# Designing a minibinder for 2-iminobutanoate/2-iminopropanoate deaminase

The target is 2-iminobutanoate/2-iminopropanoate deaminase.

Target sequence: MSGKRSISIPGFEHRAPIPGAARVGNLLFSSAISGIDPETGQPADSASRQVELAFAHLQSLVDAAGTSLAHIGKMAIYVRDNAIRDAINEAWLEHFPDPDDRPARHIQLAELPGPLHLQIEVIALIPEGE

Starting binder sequence: SDAALFDEAERLIQEIIRLAEPRYKAIFYYRLFMVRKGRRKGEMTGEEAVAYAREALAKLIELLQR

Modelled complex:
Amino acid sequence: MSGKRSISIPGFEHRAPIPGAARVGNLLFSSAISGIDPETGQPADSASRQVELAFAHLQSLVDAAGTSLAHIGKMAIYVRDNAIRDAINEAWLEHFPDPDDRPARHIQLAELPGPLHLQIEVIALIPEGE
Amino acid sequence: SDAALFDEAERLIQEIIRLAEPRYKAIFYYRLFMVRKGRRKGEMTGEEAVAYAREALAKLIELLQR
């Protein structure tokens, strides 16, 4: 096992001195994932695009960590207001289409920095031998 | 067929994702998701999906030149 736990999300950098995620044993713990446009480095200009980009960055993270969406056990989602829930549910159903095979999920209202409409955090398993 | 065209579009974008530099892969994951959503909601034809995937290829080529 590497002694270094920090994992970068390619094309997604936090302003704070934190990694995109951390691996401890076979568990992956993400930091906040948001709808940052990789070409501009800024949040996307609409809430629905931010949702879609946040899920795209989540996919990039699980790839980089050697795991997959299928190994996510928990997703916490922090939202500016409840108007975004329909967009989240659309992305959710597209990424987790089997109702018998979905992560646990919890959505909470929160104050978010700047123009962010959402932040996602996940806990996932990283399979051995991968 | 329409289903075959969608399958082709998704496979093309997945290949683009494999070829893209890690820092740009999210751009193409986003596009793959948009094709899948358009298919599921009936808001995109298979021909439109293939055209969208070809735009993704043009984007990949553009990014490789930077």

Every structure and binding effect described here is a computational prediction, not a measurement.

## Binder helices 3 and 2

Q: How does L64M, in the binder's third helix, rank in predicted binding against the parent sequence, the best design so far?

A: About level, so it is not kept. Neither leucine nor methionine makes steady contact with the target here, which probably explains the indifference. Binder Y29 loses its contact with target S60, at no evident cost.

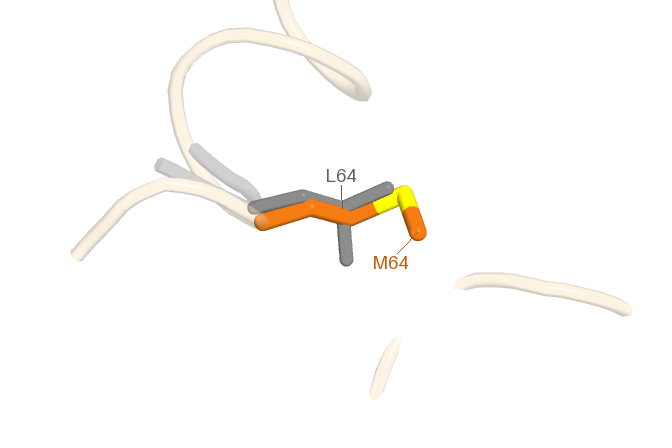
L64M, with no target residue near enough to draw; close-ups show the old side chain in gray, the new one in orange and target residues in blue. Dashes in these pictures mark polar contacts in a single prediction; some don't hold up in repeat predictions, and the text doesn't count them.

Q: What is the predicted binding verdict on P22G/F33V, both in helix 2?

A: No real change, and the parent sequence stays. Binder P22 rests against target P10, whereas glycine makes a backbone hydrogen bond to target S60. At binder position 33, valine still reaches target H95, as phenylalanine does. The two changes may each be neutral or may offset one another.

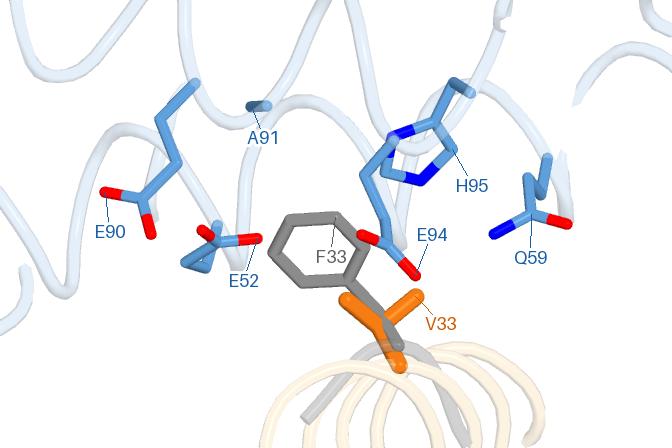
F33V amid target E52, A91, E94 and H95.

Q: Is F33Y predicted to harm binding?

A: No, it is predicted to help, and it enters the parent sequence. Phenylalanine leans on target H95, while tyrosine also reaches target E52, A91 and E94, although binder M34 loses its packing against E52. A ring with a polar tip plausibly suits this partly charged patch, though no hydrogen bond from the hydroxyl is seen.

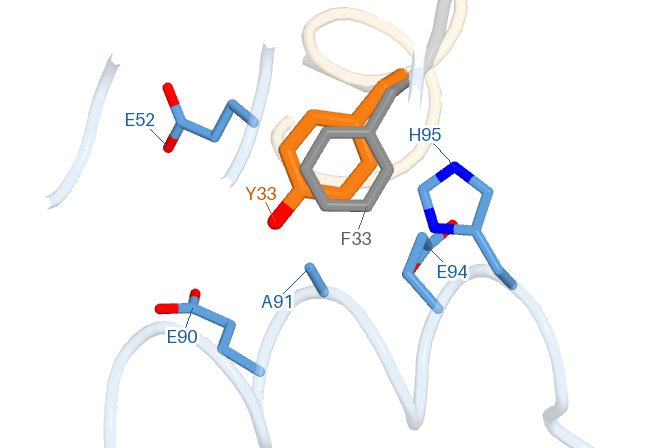
F33Y with target E52, A91, E94 and H95.

## Facing target D63, E94 and H95

Q: How does predicted binding shift, if at all, with Y29F/R40S?

A: It shifts downward, and the pair is dropped. Phenylalanine at binder position 29 keeps tyrosine's contacts with target A56, Q59 and S60, but has no hydroxyl to bond with D63. Serine at binder position 40 reduces a salt bridge with target E94 to a hydrogen bond. Either loss could be responsible, and a new contact between binder K41 and target E90 does not compensate.

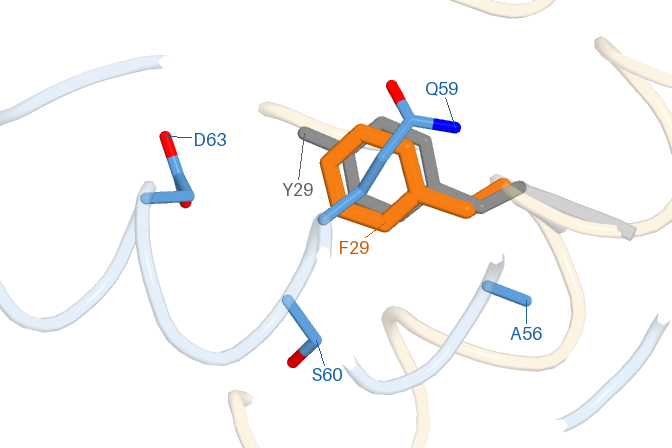
Y29F beside target A56, Q59, S60 and D63.

Q: Can Y33K be expected to benefit engagement of the target?

A: No, it is predicted to be highly detrimental and is discarded. Lysine touches target A56 and H95 and hydrogen bonds to H95, but gives up tyrosine's contacts with E52, A91 and E94. Binder K37 also loses contact with target E90. Despite the nearby glutamates, a flexible positive chain seems a poor substitute for a broad ring.

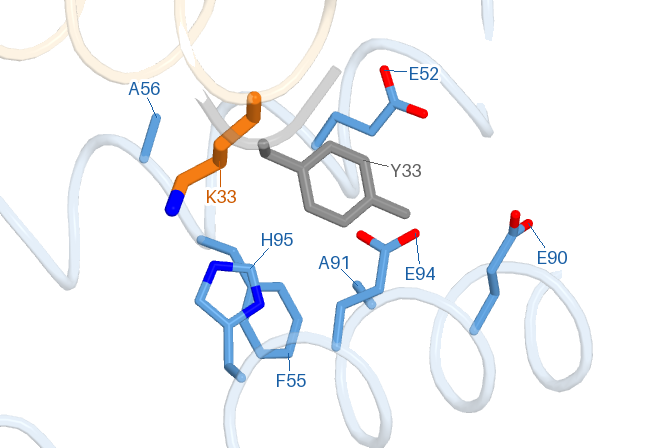
Y33K among target E52, A56, A91, E94 and H95.

Q: Where does Y29R/R36H rank against the parent sequence in predicted binding?

A: Far below it, so neither change is kept. Arginine at binder position 29 still touches target A56 and Q59, hydrogen bonds to S60, and turns the D63 hydrogen bond into a salt bridge. Binder residue 36 only grazes target E94 before and after, and binder K37 gains a salt bridge to target E90. These contacts do not explain the drop, though losing the tyrosine ring or the charge at 36 may matter.

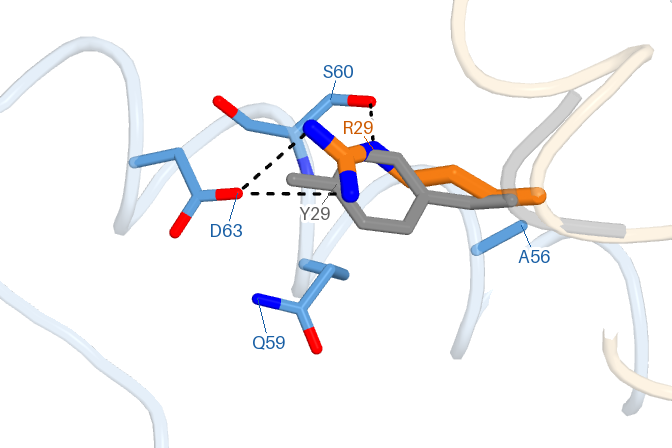
Y29R against target A56, Q59, S60 and D63.

## Around target H57 and S60

Q: What is the computed verdict on A26Q/R36I?

A: Strongly unfavorable, and the parent sequence stands. The variant cannot be placed reliably on the target, so its contacts are unknown. Binder A26 sits against target A56 and H57, where glutamine may be too long. Isoleucine also removes a positive charge near target E94, so the cause remains uncertain.

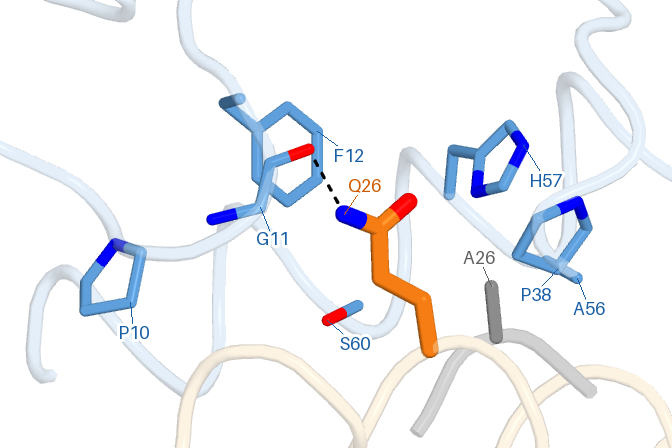
A26Q near target P38, A56, H57 and S60.

Q: Is A26T/K41R likely to harm predicted binding?

A: No, it looks beneficial, and both changes join F33Y in the parent sequence. Threonine keeps alanine's contacts with target A56 and H57, reaches P38, and hydrogen bonds to H57 and S60, with a backbone bond to S60 as well. Arginine at binder position 41 preserves lysine's salt bridge to target E90, and binder Y30 gains a hydrogen bond to target R49. A small hydroxyl-bearing side chain seems well matched to this spot, but the gain belongs to the pair.

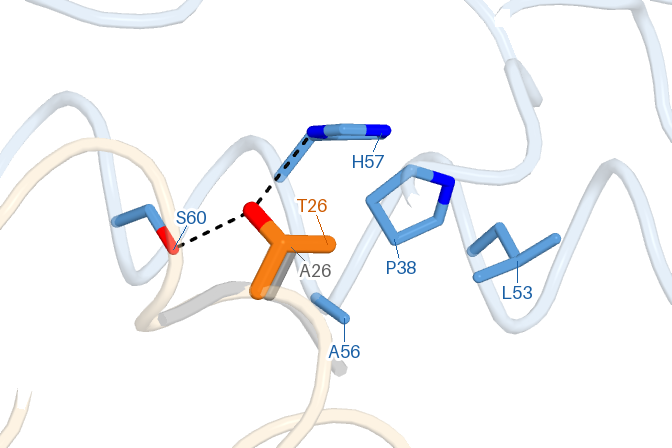
A26T with target P38, A56, H57 and S60.

Q: Which way, if any, does modelled binding move with K25S/Y33T?

A: Downward, so the pair is set aside. Binder K25 only brushes target S60 and D63, whereas serine hydrogen bonds to S60. Threonine at binder position 33 merely skims target E52 and H95, giving up tyrosine's broad contact, while binder M34 settles back against E52. Losing the ring is a plausible cause, but losing the lysine may contribute.

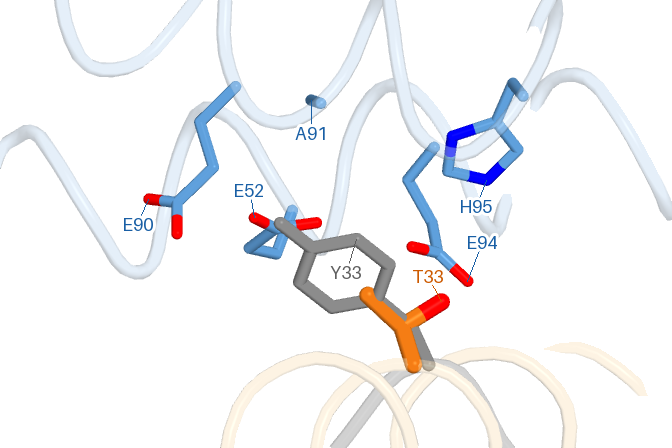
Y33T facing target E52, A91, E94 and H95.

Q: Can K25L/T26F be regarded as a predicted benefit?

A: No, it is markedly detrimental and is not carried forward. Leucine, like lysine, hardly meets target S60 and D63, but it removes a charge. Phenylalanine still contacts target P38, A56 and H57 while forfeiting threonine's hydrogen bonds, and binder I27 loses contact with target E39. The ring may be too bulky here, though the two changes cannot be separated.

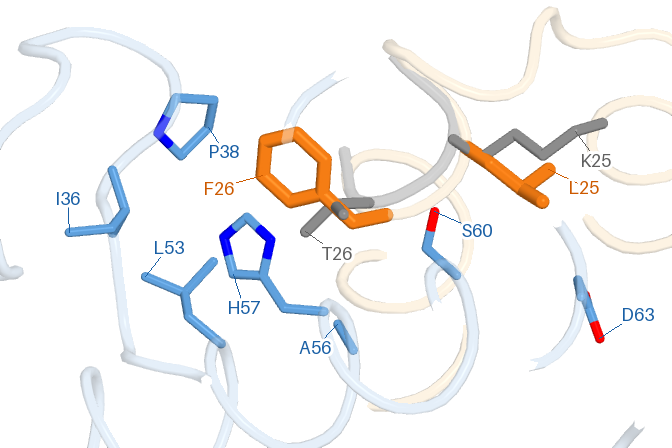
K25L/T26F with target P38, A56, H57, S60 and D63.

## The target's P10 loop and neighboring helices

Q: How should R23E be ranked against the parent sequence for predicted binding?

A: About level, and it is not adopted. Glutamate keeps arginine's contact with target P10 but loses the salt bridge to target E13. Since even a charge reversal is tolerated, that bridge probably contributes little.

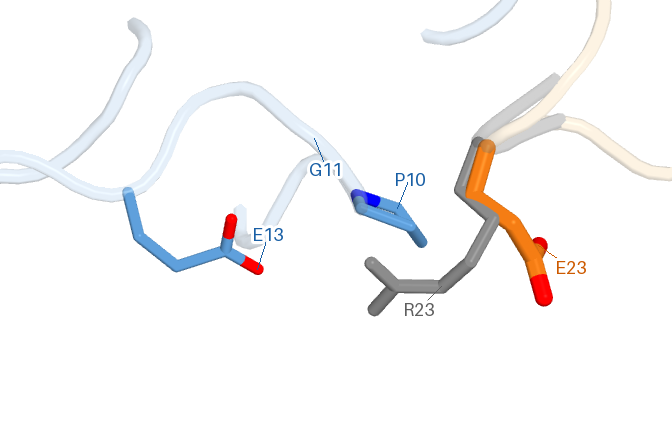
R23E beside target P10, G11 and E13.

Q: What is the modelled binding verdict on P22F/Y30M?

A: Unfavorable, leaving the parent sequence unchanged. Phenylalanine at binder position 22 extends proline's contact with target P10 to D63 and A64. Methionine at binder position 30 lies against target R49, E52 and L53, but lacks tyrosine's hydrogen bond to R49. The missing ring and hydroxyl could explain the result, as could the added bulk at 22.

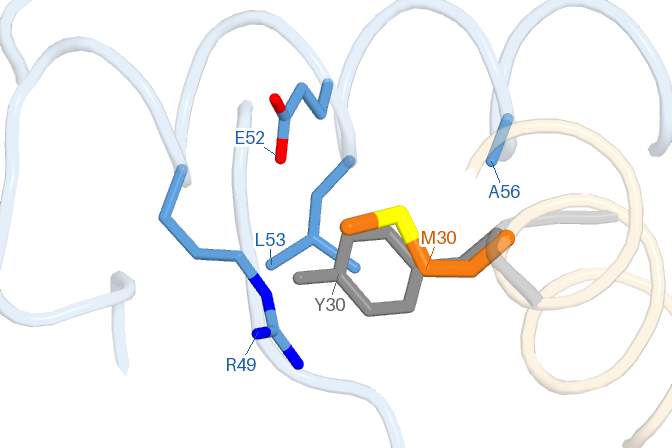
Y30M with target R49, E52, L53 and A56.

Q: Is Y29D/Y33E expected to harm binding?

A: Yes, severely, and it is rejected. No trustworthy bound arrangement emerges. In the parent sequence, binder Y29 covers target A56, Q59 and S60 and bonds to D63, while binder Y33 lies among target E52, A91, E94 and H95. Replacing both rings with acids likely sacrifices packing and invites repulsion from the target's own acids.

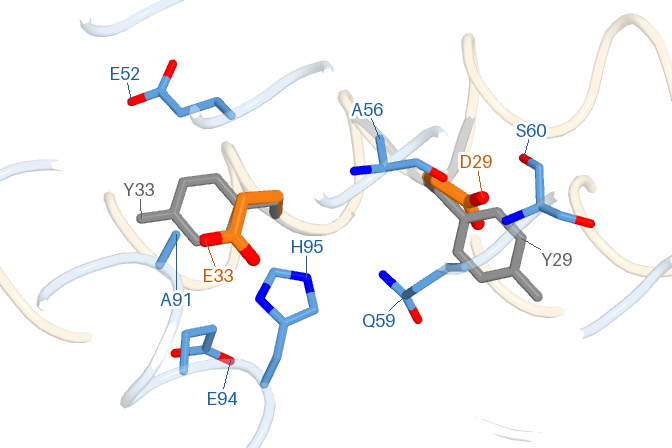
Y29D/Y33E laid onto the parent sequence's pose, near target E52, A56, Q59, S60, E94 and H95.

Q: How does computed binding shift with R23L/Y29H?

A: Sharply downward, so the parent sequence is retained. Leucine at binder position 23 touches target P10 and G11 and gives up the E13 salt bridge. Histidine at binder position 29 reproduces tyrosine's contacts, including the hydrogen bond to target D63. The contacts leave the large drop unexplained. Because R23E loses the same bridge harmlessly, the smaller ring at 29 is a suspect, though an unproven one.

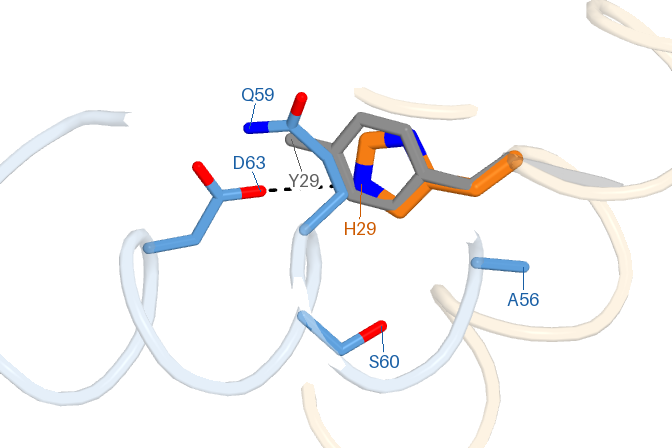
Y29H against target A56, Q59, S60 and D63.

## Binder positions near target S60 and D63

Q: Can K25E be expected to benefit engagement of the target?

A: No, it is predicted to be very detrimental and is discarded. Binder K25 has only glancing contact with target S60 and D63, yet with glutamate there the complex cannot be modelled with confidence. Repulsion from D63 and the generally acidic surface is a reasonable inference.

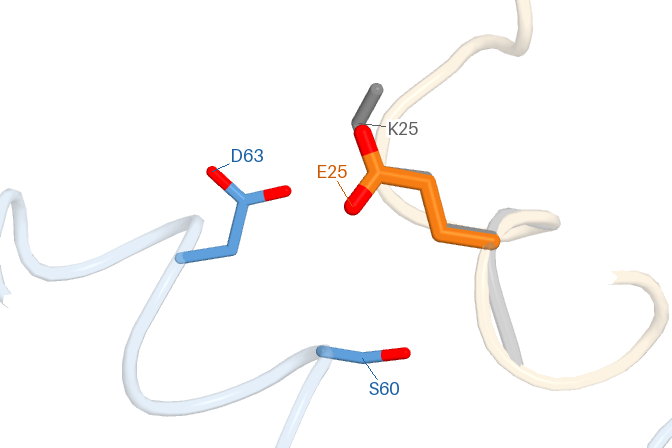
K25E laid onto the parent sequence's pose, beside target S60 and D63.

Q: Where does T26A/M34R rank against the parent sequence in predicted binding?

A: About level, so it is not kept. Alanine retains contact with target A56 and H57 but loses P38 and threonine's hydrogen bonds. Binder M34 scarcely reaches target E52, whereas arginine forms a salt bridge with it. Binder P22 also gains a backbone bond to target S60, and binder K59 packs against target E39. These gains may offset the loss, or threonine may matter less than its contacts suggest.

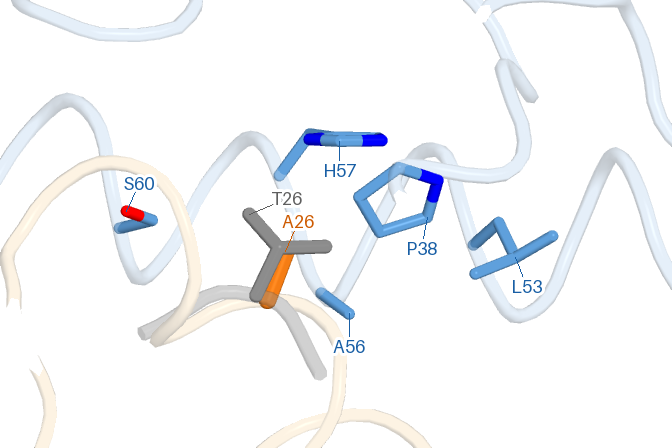
T26A with target P38, A56, H57 and S60.

Q: What is the predicted binding verdict on K25Q?

A: Unfavorable, and lysine stays. Glutamine sits at the fringe of target S60 and D63 just as lysine does, so direct contacts do not explain the weakening. Alongside the larger loss with K25E, it suggests that positive charge here helps at a distance.

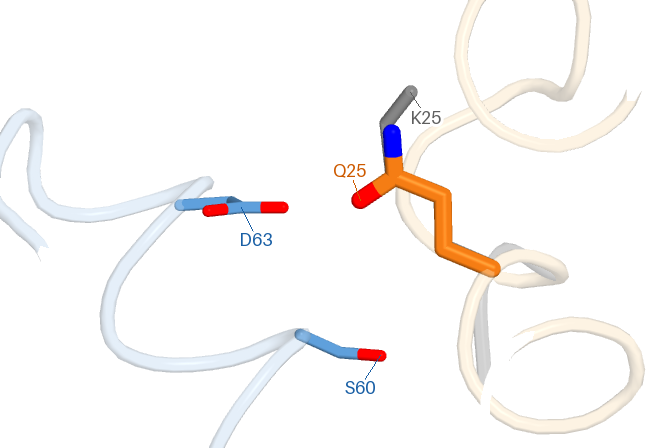
K25Q beside target S60 and D63.

## What the target wants from a binder

The best design carries A26T/F33Y/K41R. It is predicted to bind far better than the starting binder, with a confidently modelled interface.

Final binder sequence: SDAALFDEAERLIQEIIRLAEPRYKTIFYYRLYMVRKGRRRGEMTGEEAVAYAREALAKLIELLQR

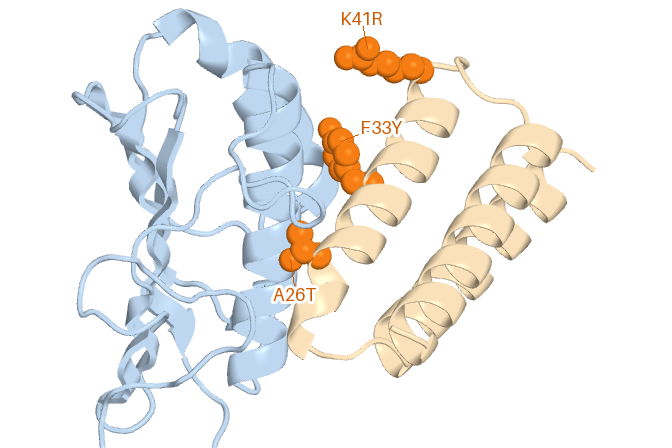
The whole final complex, with the target in pale blue, the binder in pale orange and side chains that differ from the start as orange spheres.

The predictions favor an interface carried by binder helix 2, with tyrosines at its center. Binder Y33 spans target E52, A91, E94 and H95, and has the clearest support from single changes. Binder Y29 covers target A56, Q59 and S60 and bonds to D63, while binder Y30 lies on target E52 and L53 and bonds to R49. Every variant replacing Y29 or Y30 fares worse, though each carries a second change. Binder position 26 appears to need a small side chain, with threonine able to bond to target H57 and S60 and alanine also workable.

Around this center, the predictions favor positive charge. Binder R36, R40 and R41 pair with the target's E90 and E94 patch, binder K37 with target E52, and binder K59 with target E39. Lysine is preferred at binder position 25 despite its slight contact. Binder P22 and I27 add packing against target loops, while positions 23 and 64 tolerate glutamate and methionine, respectively.

The predictions argue against glutamate or glutamine at binder position 25 and lysine at 33. Less certainly, they also disfavor large side chains at 26 and acids in place of the tyrosines at 29 and 33.